# Fitting a minibinder to a Streptomyces crystallin-like domain

An arginine projected from a strand of the target site, offering both a positive charge and a long aliphatic stem, with a tyrosine and two aspartates nearby. The target was a Streptomyces killer toxin-like beta/gamma crystallin domain-containing protein, possibly just one domain of it, and the binder was an 84-residue minibinder.

Target sequence: MITKRIARASTLALATAALAGTFTVGGAGNAFAASGGGCNGSTQQACVSVNGSTLVADAYTNFANSNCTVDLVLYDRSTGYRWDTMAGCGLGWSHYVGTQVPNPTPGHVYQTQLIVNWGAGNVGVTWSPELTA

Starting binder: SLEELARRALREARRAFEGSEMEPFRDAVEEGIEQEVERALREGGAEELERRLRRALEALERPPDSPRERKYRIQDFISELFPQ

Modelled complex:
Amino acid sequence: MITKRIARASTLALATAALAGTFTVGGAGNAFAASGGGCNGSTQQACVSVNGSTLVADAYTNFANSNCTVDLVLYDRSTGYRWDTMAGCGLGWSHYVGTQVPNPTPGHVYQTQLIVNWGAGNVGVTWSPELTA
Amino acid sequence: SLEELARRALREARRAFEGSEMEPFRDAVEEGIEQEVERALREGGAEELERRLRRALEALERPPDSPRERKYRIQDFISELFPQ
């Protein structure tokens, strides 16, 4: 419903919108009944959500420098399968899109992990909330 | 002892990283282990760190059957060492 949520816009700030957005209430089309998900973390955030009929793993970081690498991992906790995407860090608020799974298996539990490698002994790990598809 | 577990974890991690897609993470993980040990010796928490190190080493026990498995056991190793 886009009605305008000008907010669509605005807030953006947001951009970040993906944080948990109102649109995580997915499910309009084919009776998709996901529950849970969203983002967890602060300066490094791991997220899992459903957009339409597609499960999306993504992440955000807000760092003062970009001297790091991320590994963004999506787990299907129900099967043990996983996918990952590696990328260099961005400066400031940055968005990383990971695996997208069209028509995730109903009833399976998914979760995203963000691993950030700063070098110099500093590795950060954040886990998203679980999402049941 | 904590130092013996840490030394073993460093050795096994180095072997696991070699040739893997997680190579970019090697130095930070190795330095992270050393820093965690120094912190535990200085500030306490050695028993908890020993448990994390043992669980992390367990992630590396099974030989990987593929490059994907090699990467995943390193991810598990990292997850046990840096749980948050």

All structures were computed, and every verdict on binding described the quality of a predicted interface, without experimental support. Each round mutated the baseline, meaning the best binder design up to that point.

## Round 1: Ala28Leu

Ala28Leu was expected to give a much weaker binder than the starting design. The alanine, on binder helix 2, rested against target Gly119, whereas the mutant could not be placed reliably. Leucine probably needed more room than the target backbone allowed.

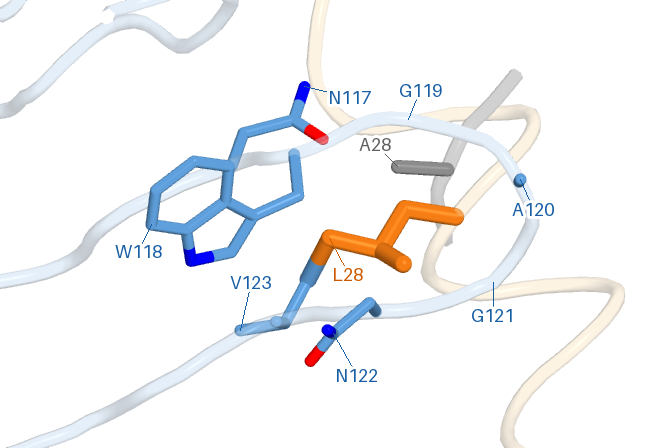
Ala28Leu near target Gly119 and Ala120, with the old side chain gray, the new one orange and target residues blue. Only one of the repeated predictions is pictured each time, with dashes for its possible hydrogen bonds; a bond that most other predictions lack is treated as absent in the text.

## Round 2: Phe25Leu and Gln75Asp

With Phe25Leu and Gln75Asp, predicted binding was far weaker. Phe25 on helix 2 had covered target Asp71, Met86, Ile115 and Asn117, while Gln75 on helix 4 hydrogen-bonded to target Asp71, Arg82 and Asp84. No convincing complex emerged. Repulsion between aspartates was plausible, but neither mutation was tested alone.

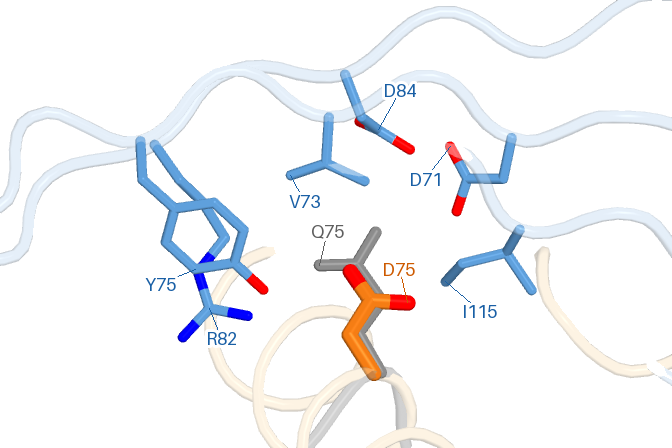
Gln75Asp, overlaid on the earlier pose, among target Asp71, Arg82 and Asp84.

## Round 3: Tyr72Asp

The Tyr72Asp variant was expected to be a much weaker binder. This helix 4 tyrosine lay against target Arg82 and hydrogen-bonded to it through both backbone and side chain. Aspartate left the binding mode uncertain, suggesting that an opposite charge could not replace the ring's broad surface.

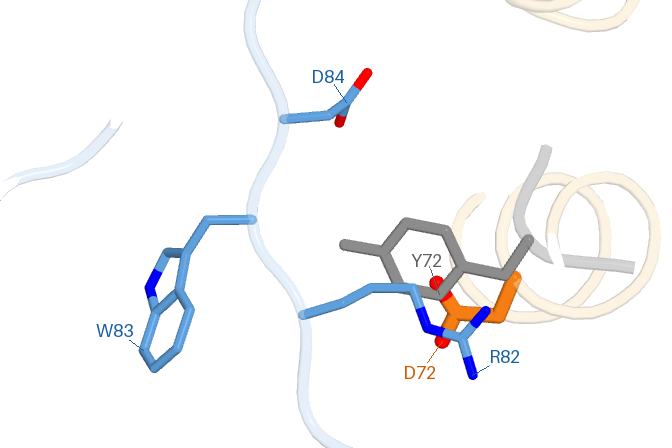
Tyr72Asp beside target Arg82, Trp83 and Asp84.

## Round 4: Asp76His

Asp76His sharply weakened predicted binding. The helix 4 aspartate had formed a salt bridge with target Arg82, and the mutant found no dependable position. A mostly neutral histidine presumably could not sustain that pairing.

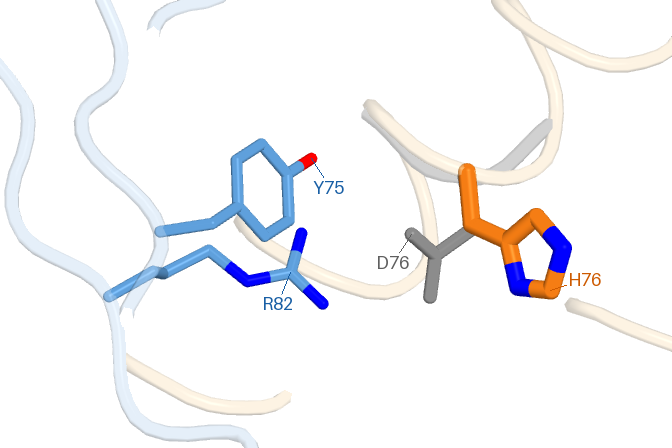
Asp76His, superimposed on the earlier pose, near target Tyr75 and Arg82.

## Round 5: Gly32Ser and Tyr72Asp

Combining Gly32Ser with Tyr72Asp was expected to produce a far weaker binder. Gly32 on helix 2 had only grazed target Gly121, while binder Tyr72 leaned on target Arg82. The complex became uncertain, as with Tyr72Asp alone, so serine's effect remained unknown.

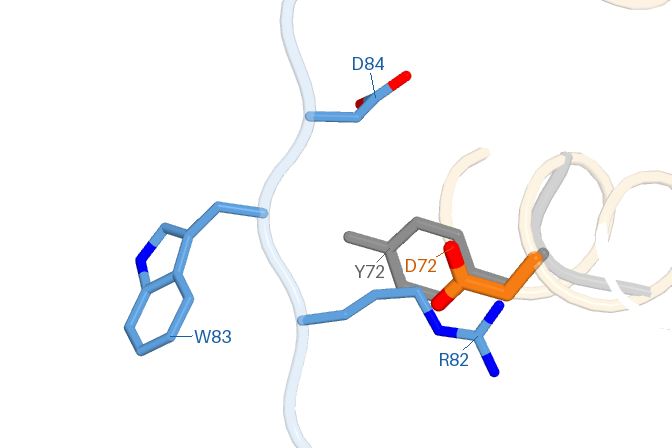
Tyr72Asp, placed on the earlier pose, by target Arg82, Trp83 and Asp84.

## Round 6: Ser79Ile

A much weaker binder was also expected from Ser79Ile. The helix 4 serine had hydrogen-bonded to target Gln113. Isoleucine added branched bulk and removed the hydroxyl, either of which might explain why no reliable arrangement appeared.

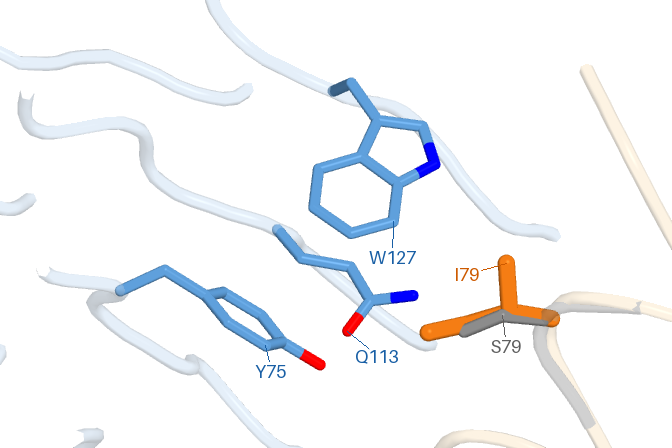
Ser79Ile, overlaid on the earlier pose, near target Tyr75, Gln113 and Trp127.

## Round 7: Pro24Ile

Pro24Ile was expected to make a stronger binder and became the baseline. This helix 2 position kept its backbone hydrogen bond to target Asn117, and isoleucine additionally reached target Thr69. The extra nonpolar packing was a likely source of the gain.

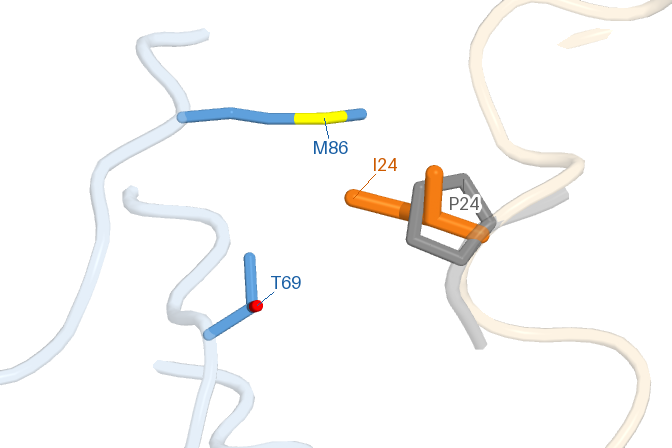
Pro24Ile beside target Thr69 and Met86.

## Round 8: Tyr72Asp

On the new baseline, Tyr72Asp again made predicted binding far weaker. Without the ring against target Arg82, the binder had no trustworthy placement. Its Ile24 apparently could not compensate.

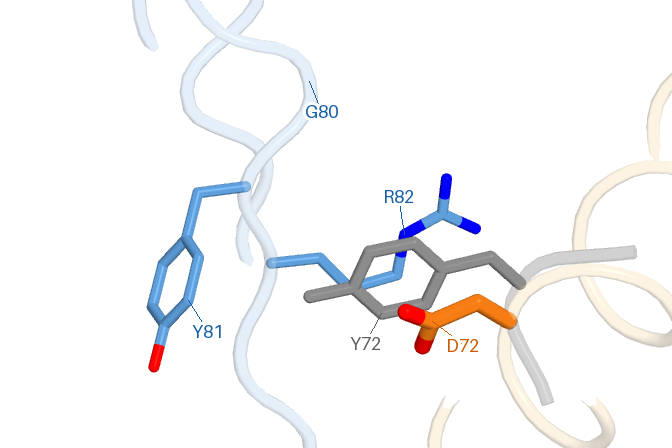
Tyr72Asp next to target Gly80, Tyr81 and Arg82.

## Round 9: Gln35Arg and Tyr72Arg

The design carrying Gln35Arg and Tyr72Arg was expected to be a much weaker binder. Gln35 on helix 2 had hydrogen-bonded to the backbone of target Ala120, and binder Tyr72 had engaged target Arg82. No clear pose survived. Facing arginines may have repelled each other, although the mutations' effects could not be separated.

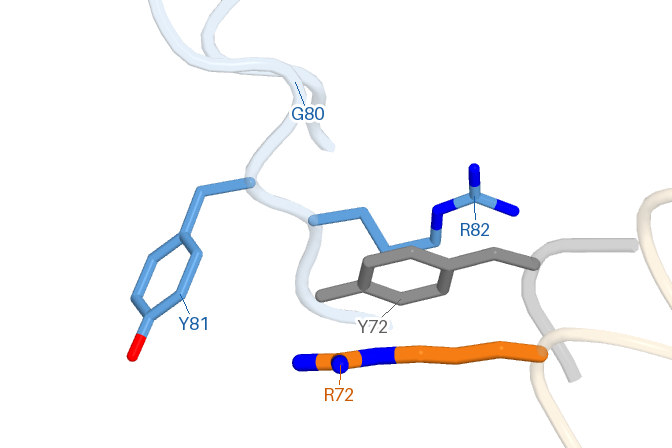
Tyr72Arg with target Gly80, Tyr81 and Arg82.

## Round 10: Lys71Arg

Lys71Arg was expected to yield a weaker binder. On helix 4, arginine preserved lysine's packing and salt bridge with target Asp84, but the binder's terminal Gln84 lost contact with target Trp127. The larger charged group may have shifted how the binder sat.

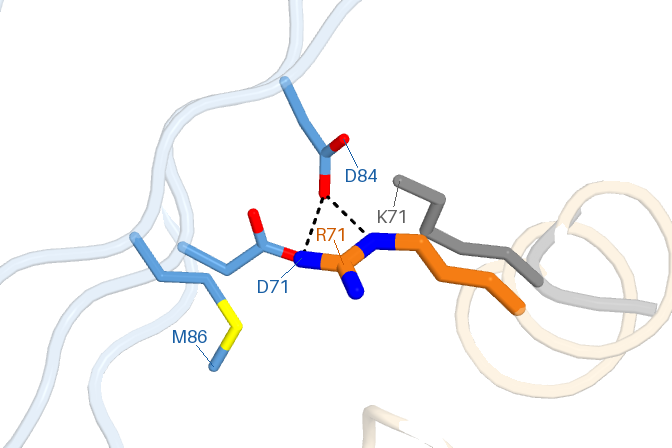
Lys71Arg near target Asp71, Asp84 and Met86.

## Round 11: Phe25Tyr

Predicted binding weakened with Phe25Tyr. The ring still touched target Ile115 and Asn117, traded packing against target Asp71 for Met86, and added hydrogen bonds to the target backbone at Thr69, Asp71 and Ile115. Stripping water from the hydroxyl perhaps cost more than those bonds returned.

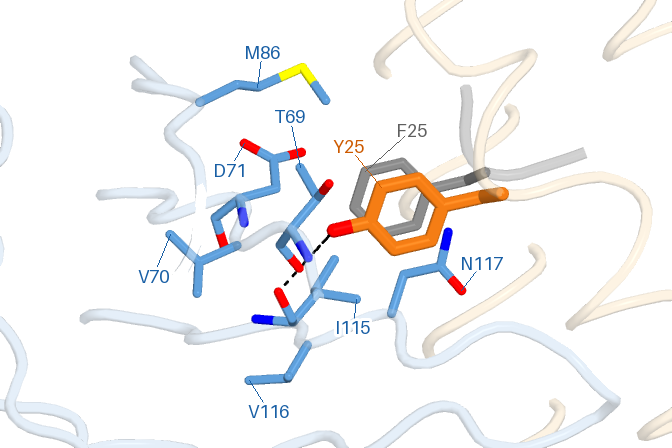
Phe25Tyr among target Thr69, Asp71, Met86, Ile115 and Asn117.

## Round 12: Met22Leu and Gln35Trp

Together, Met22Leu and Gln35Trp were expected to give a weaker binder. In a binder loop, leucine retained methionine's contact with target Met86 but not Asp71. Tryptophan gave up glutamine's bond to target Ala120 and found no lasting partner. Either loss could have mattered.

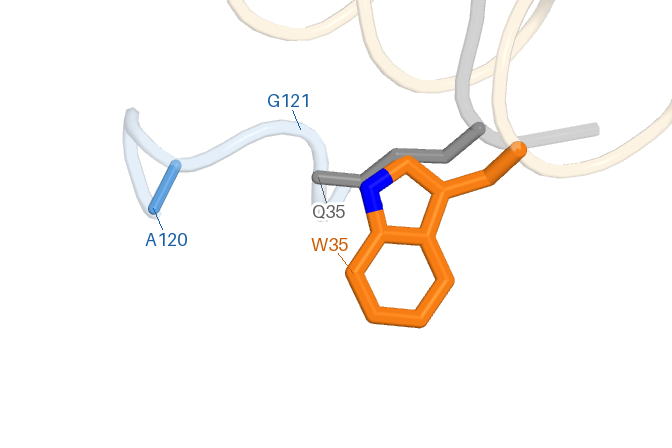
Gln35Trp beside target Ala120 and Gly121.

## Round 13: Glu21Ile

Glu21Ile caused a large drop in predicted binding. This binder loop residue had merely brushed target Met86, yet the mutant could not be positioned with confidence. The contacts did not explain why.

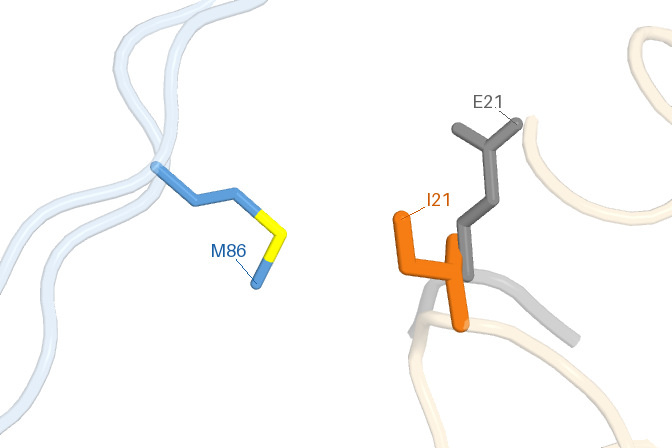
Glu21Ile near target Met86.

## Round 14: Tyr72Trp

A stronger binder was expected from Tyr72Trp, which joined Ile24 in the baseline. Tryptophan lost tyrosine's side-chain hydrogen bond, kept the packing and backbone bond with target Arg82, and also lay against target Tyr81. Given the aspartate and arginine results, aromatic surface seemed to be what suited this position.

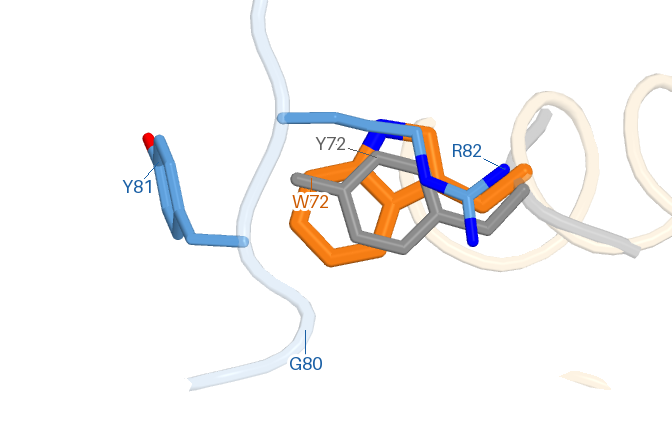
Tyr72Trp alongside target Gly80, Tyr81 and Arg82.

## Round 15: Arg26Tyr

Arg26Tyr left expected binding about the same and was not kept. Neither side chain at this helix 2 position engaged the target consistently. Binder Glu31 gained contact with target Gly121 while binder Gln35 lost its bond to target Ala120, possibly an even trade.

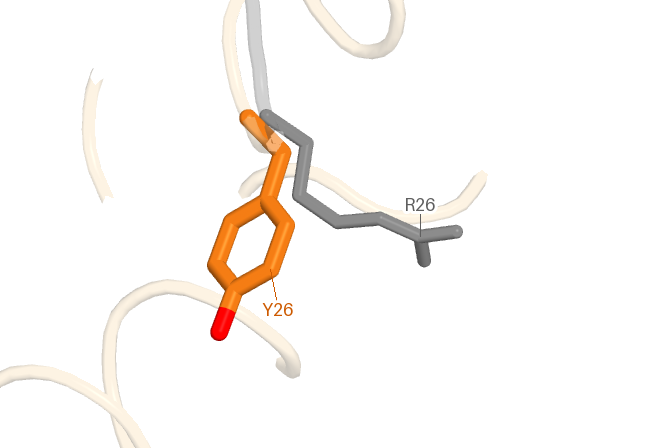
Arg26Tyr, with no target residue close enough to draw.

## Round 16: Ala28Glu and Lys71Glu

Ala28Glu plus Lys71Glu was expected to make a far weaker binder. Alanine had fitted against target Gly119 and lysine had paired with target Asp84, but the mutant lacked a credible pose. Crowding at the first site, repulsion at the second, or both could have been responsible.

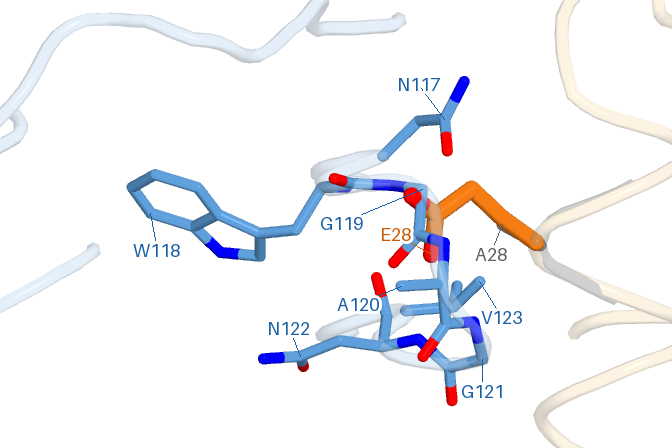
Ala28Glu, superimposed on the earlier pose, near target Gly119 and Ala120.

## Round 17: Phe82Tyr

The Phe82Tyr variant was expected to be a comparable binder, so the baseline stood. This loop ring extended its contact from target Val123 to Val125 as well, while binder Met22 slipped off target Met86. The changes may have cancelled.

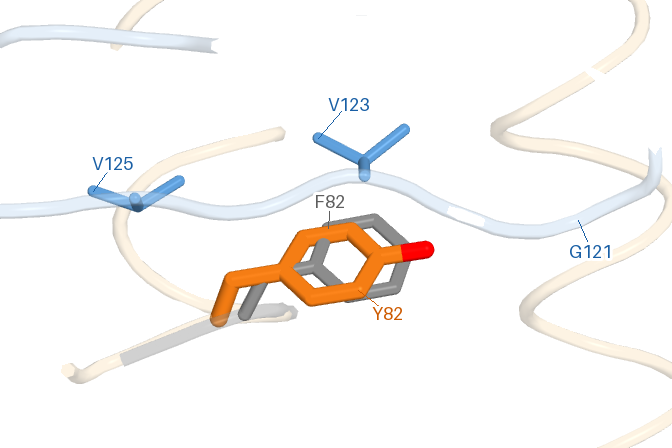
Phe82Tyr by target Gly121, Val123 and Val125.

## Round 18: Glu18Ala and Glu36Lys

With Glu18Ala and Glu36Lys, the design was expected to be a stronger binder, and both were carried forward. Neither loop position 18 nor helix 2 position 36 touched the target steadily, before or after, so contacts offered no explanation. Reduced negative charge on the binder was one possibility, with neither mutation individually credited.

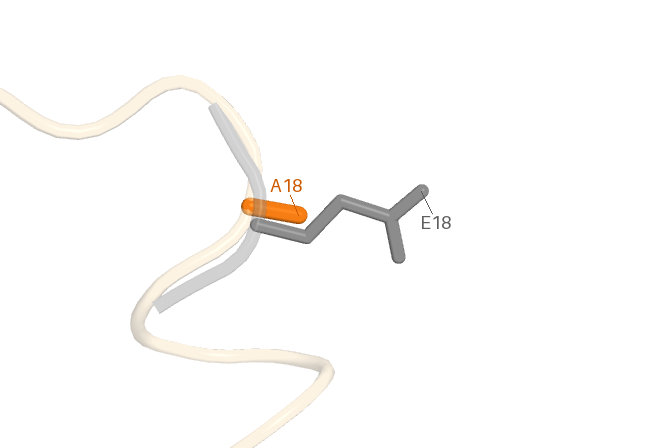
Glu18Ala, with no target residue within drawing range.

## Round 19: Met22Ser

Met22Ser was expected to leave a much weaker binder. Methionine had nestled against target Met86, and with serine the complex became uncertain. Leucine had kept that contact, suggesting that serine was too short and polar.

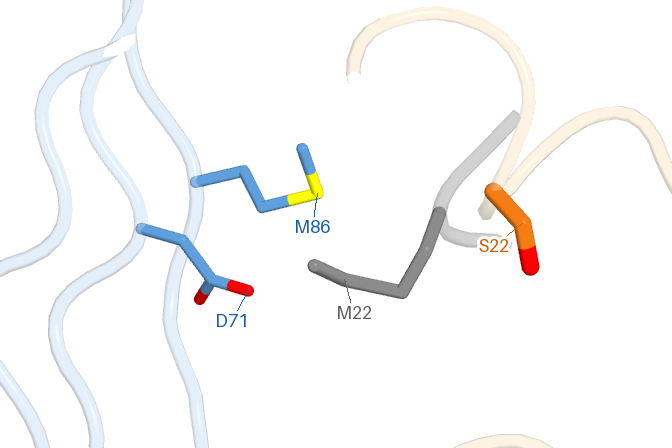
Met22Ser near target Asp71 and Met86.

## What this target wanted

The best design came from round 18. It carried Glu18Ala, Pro24Ile, Glu36Lys and Tyr72Trp, had a confidently predicted interface, and was expected to be a much stronger binder than the start.

Final binder: SLEELARRALREARRAFAGSEMEIFRDAVEEGIEQKVERALREGGAEELERRLRRALEALERPPDSPRERKWRIQDFISELFPQ

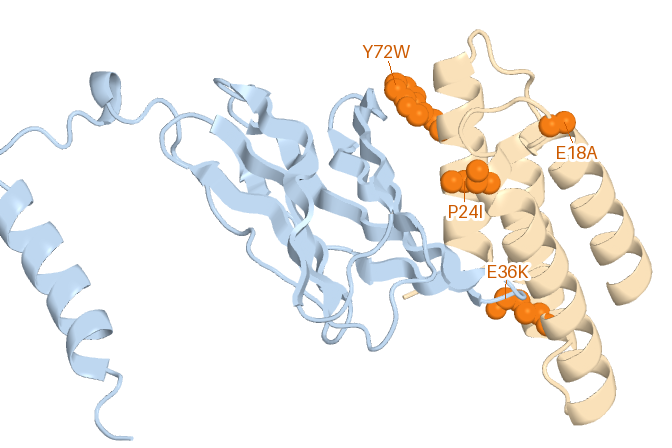
The final complex, with the target pale blue, the binder pale orange and side chains that differ from the start as orange spheres.

On binder helix 4, the predictions favored surrounding target Arg82 with a large aromatic at 72, an aspartate at 76 and, less certainly, a neutral hydrogen-bonding glutamine at 75. Lysine at 71 paired with target Asp84, and a small hydroxyl side chain at 79 met target Gln113.

In and just before binder helix 2, they favored nonpolar packing: methionine at 22 against target Met86, isoleucine at 24 against target Thr69, phenylalanine at 25 over target Ile115, and a compact alanine at 28 against target Gly119.

They disfavored bulk at binder positions 28 and 79, charge at 72, losing the acid at 76, serine at 22 and isoleucine at 21. Even the conservative Lys71Arg and Phe25Tyr lowered predicted binding, despite a preserved salt bridge in one and added hydrogen bonds in the other.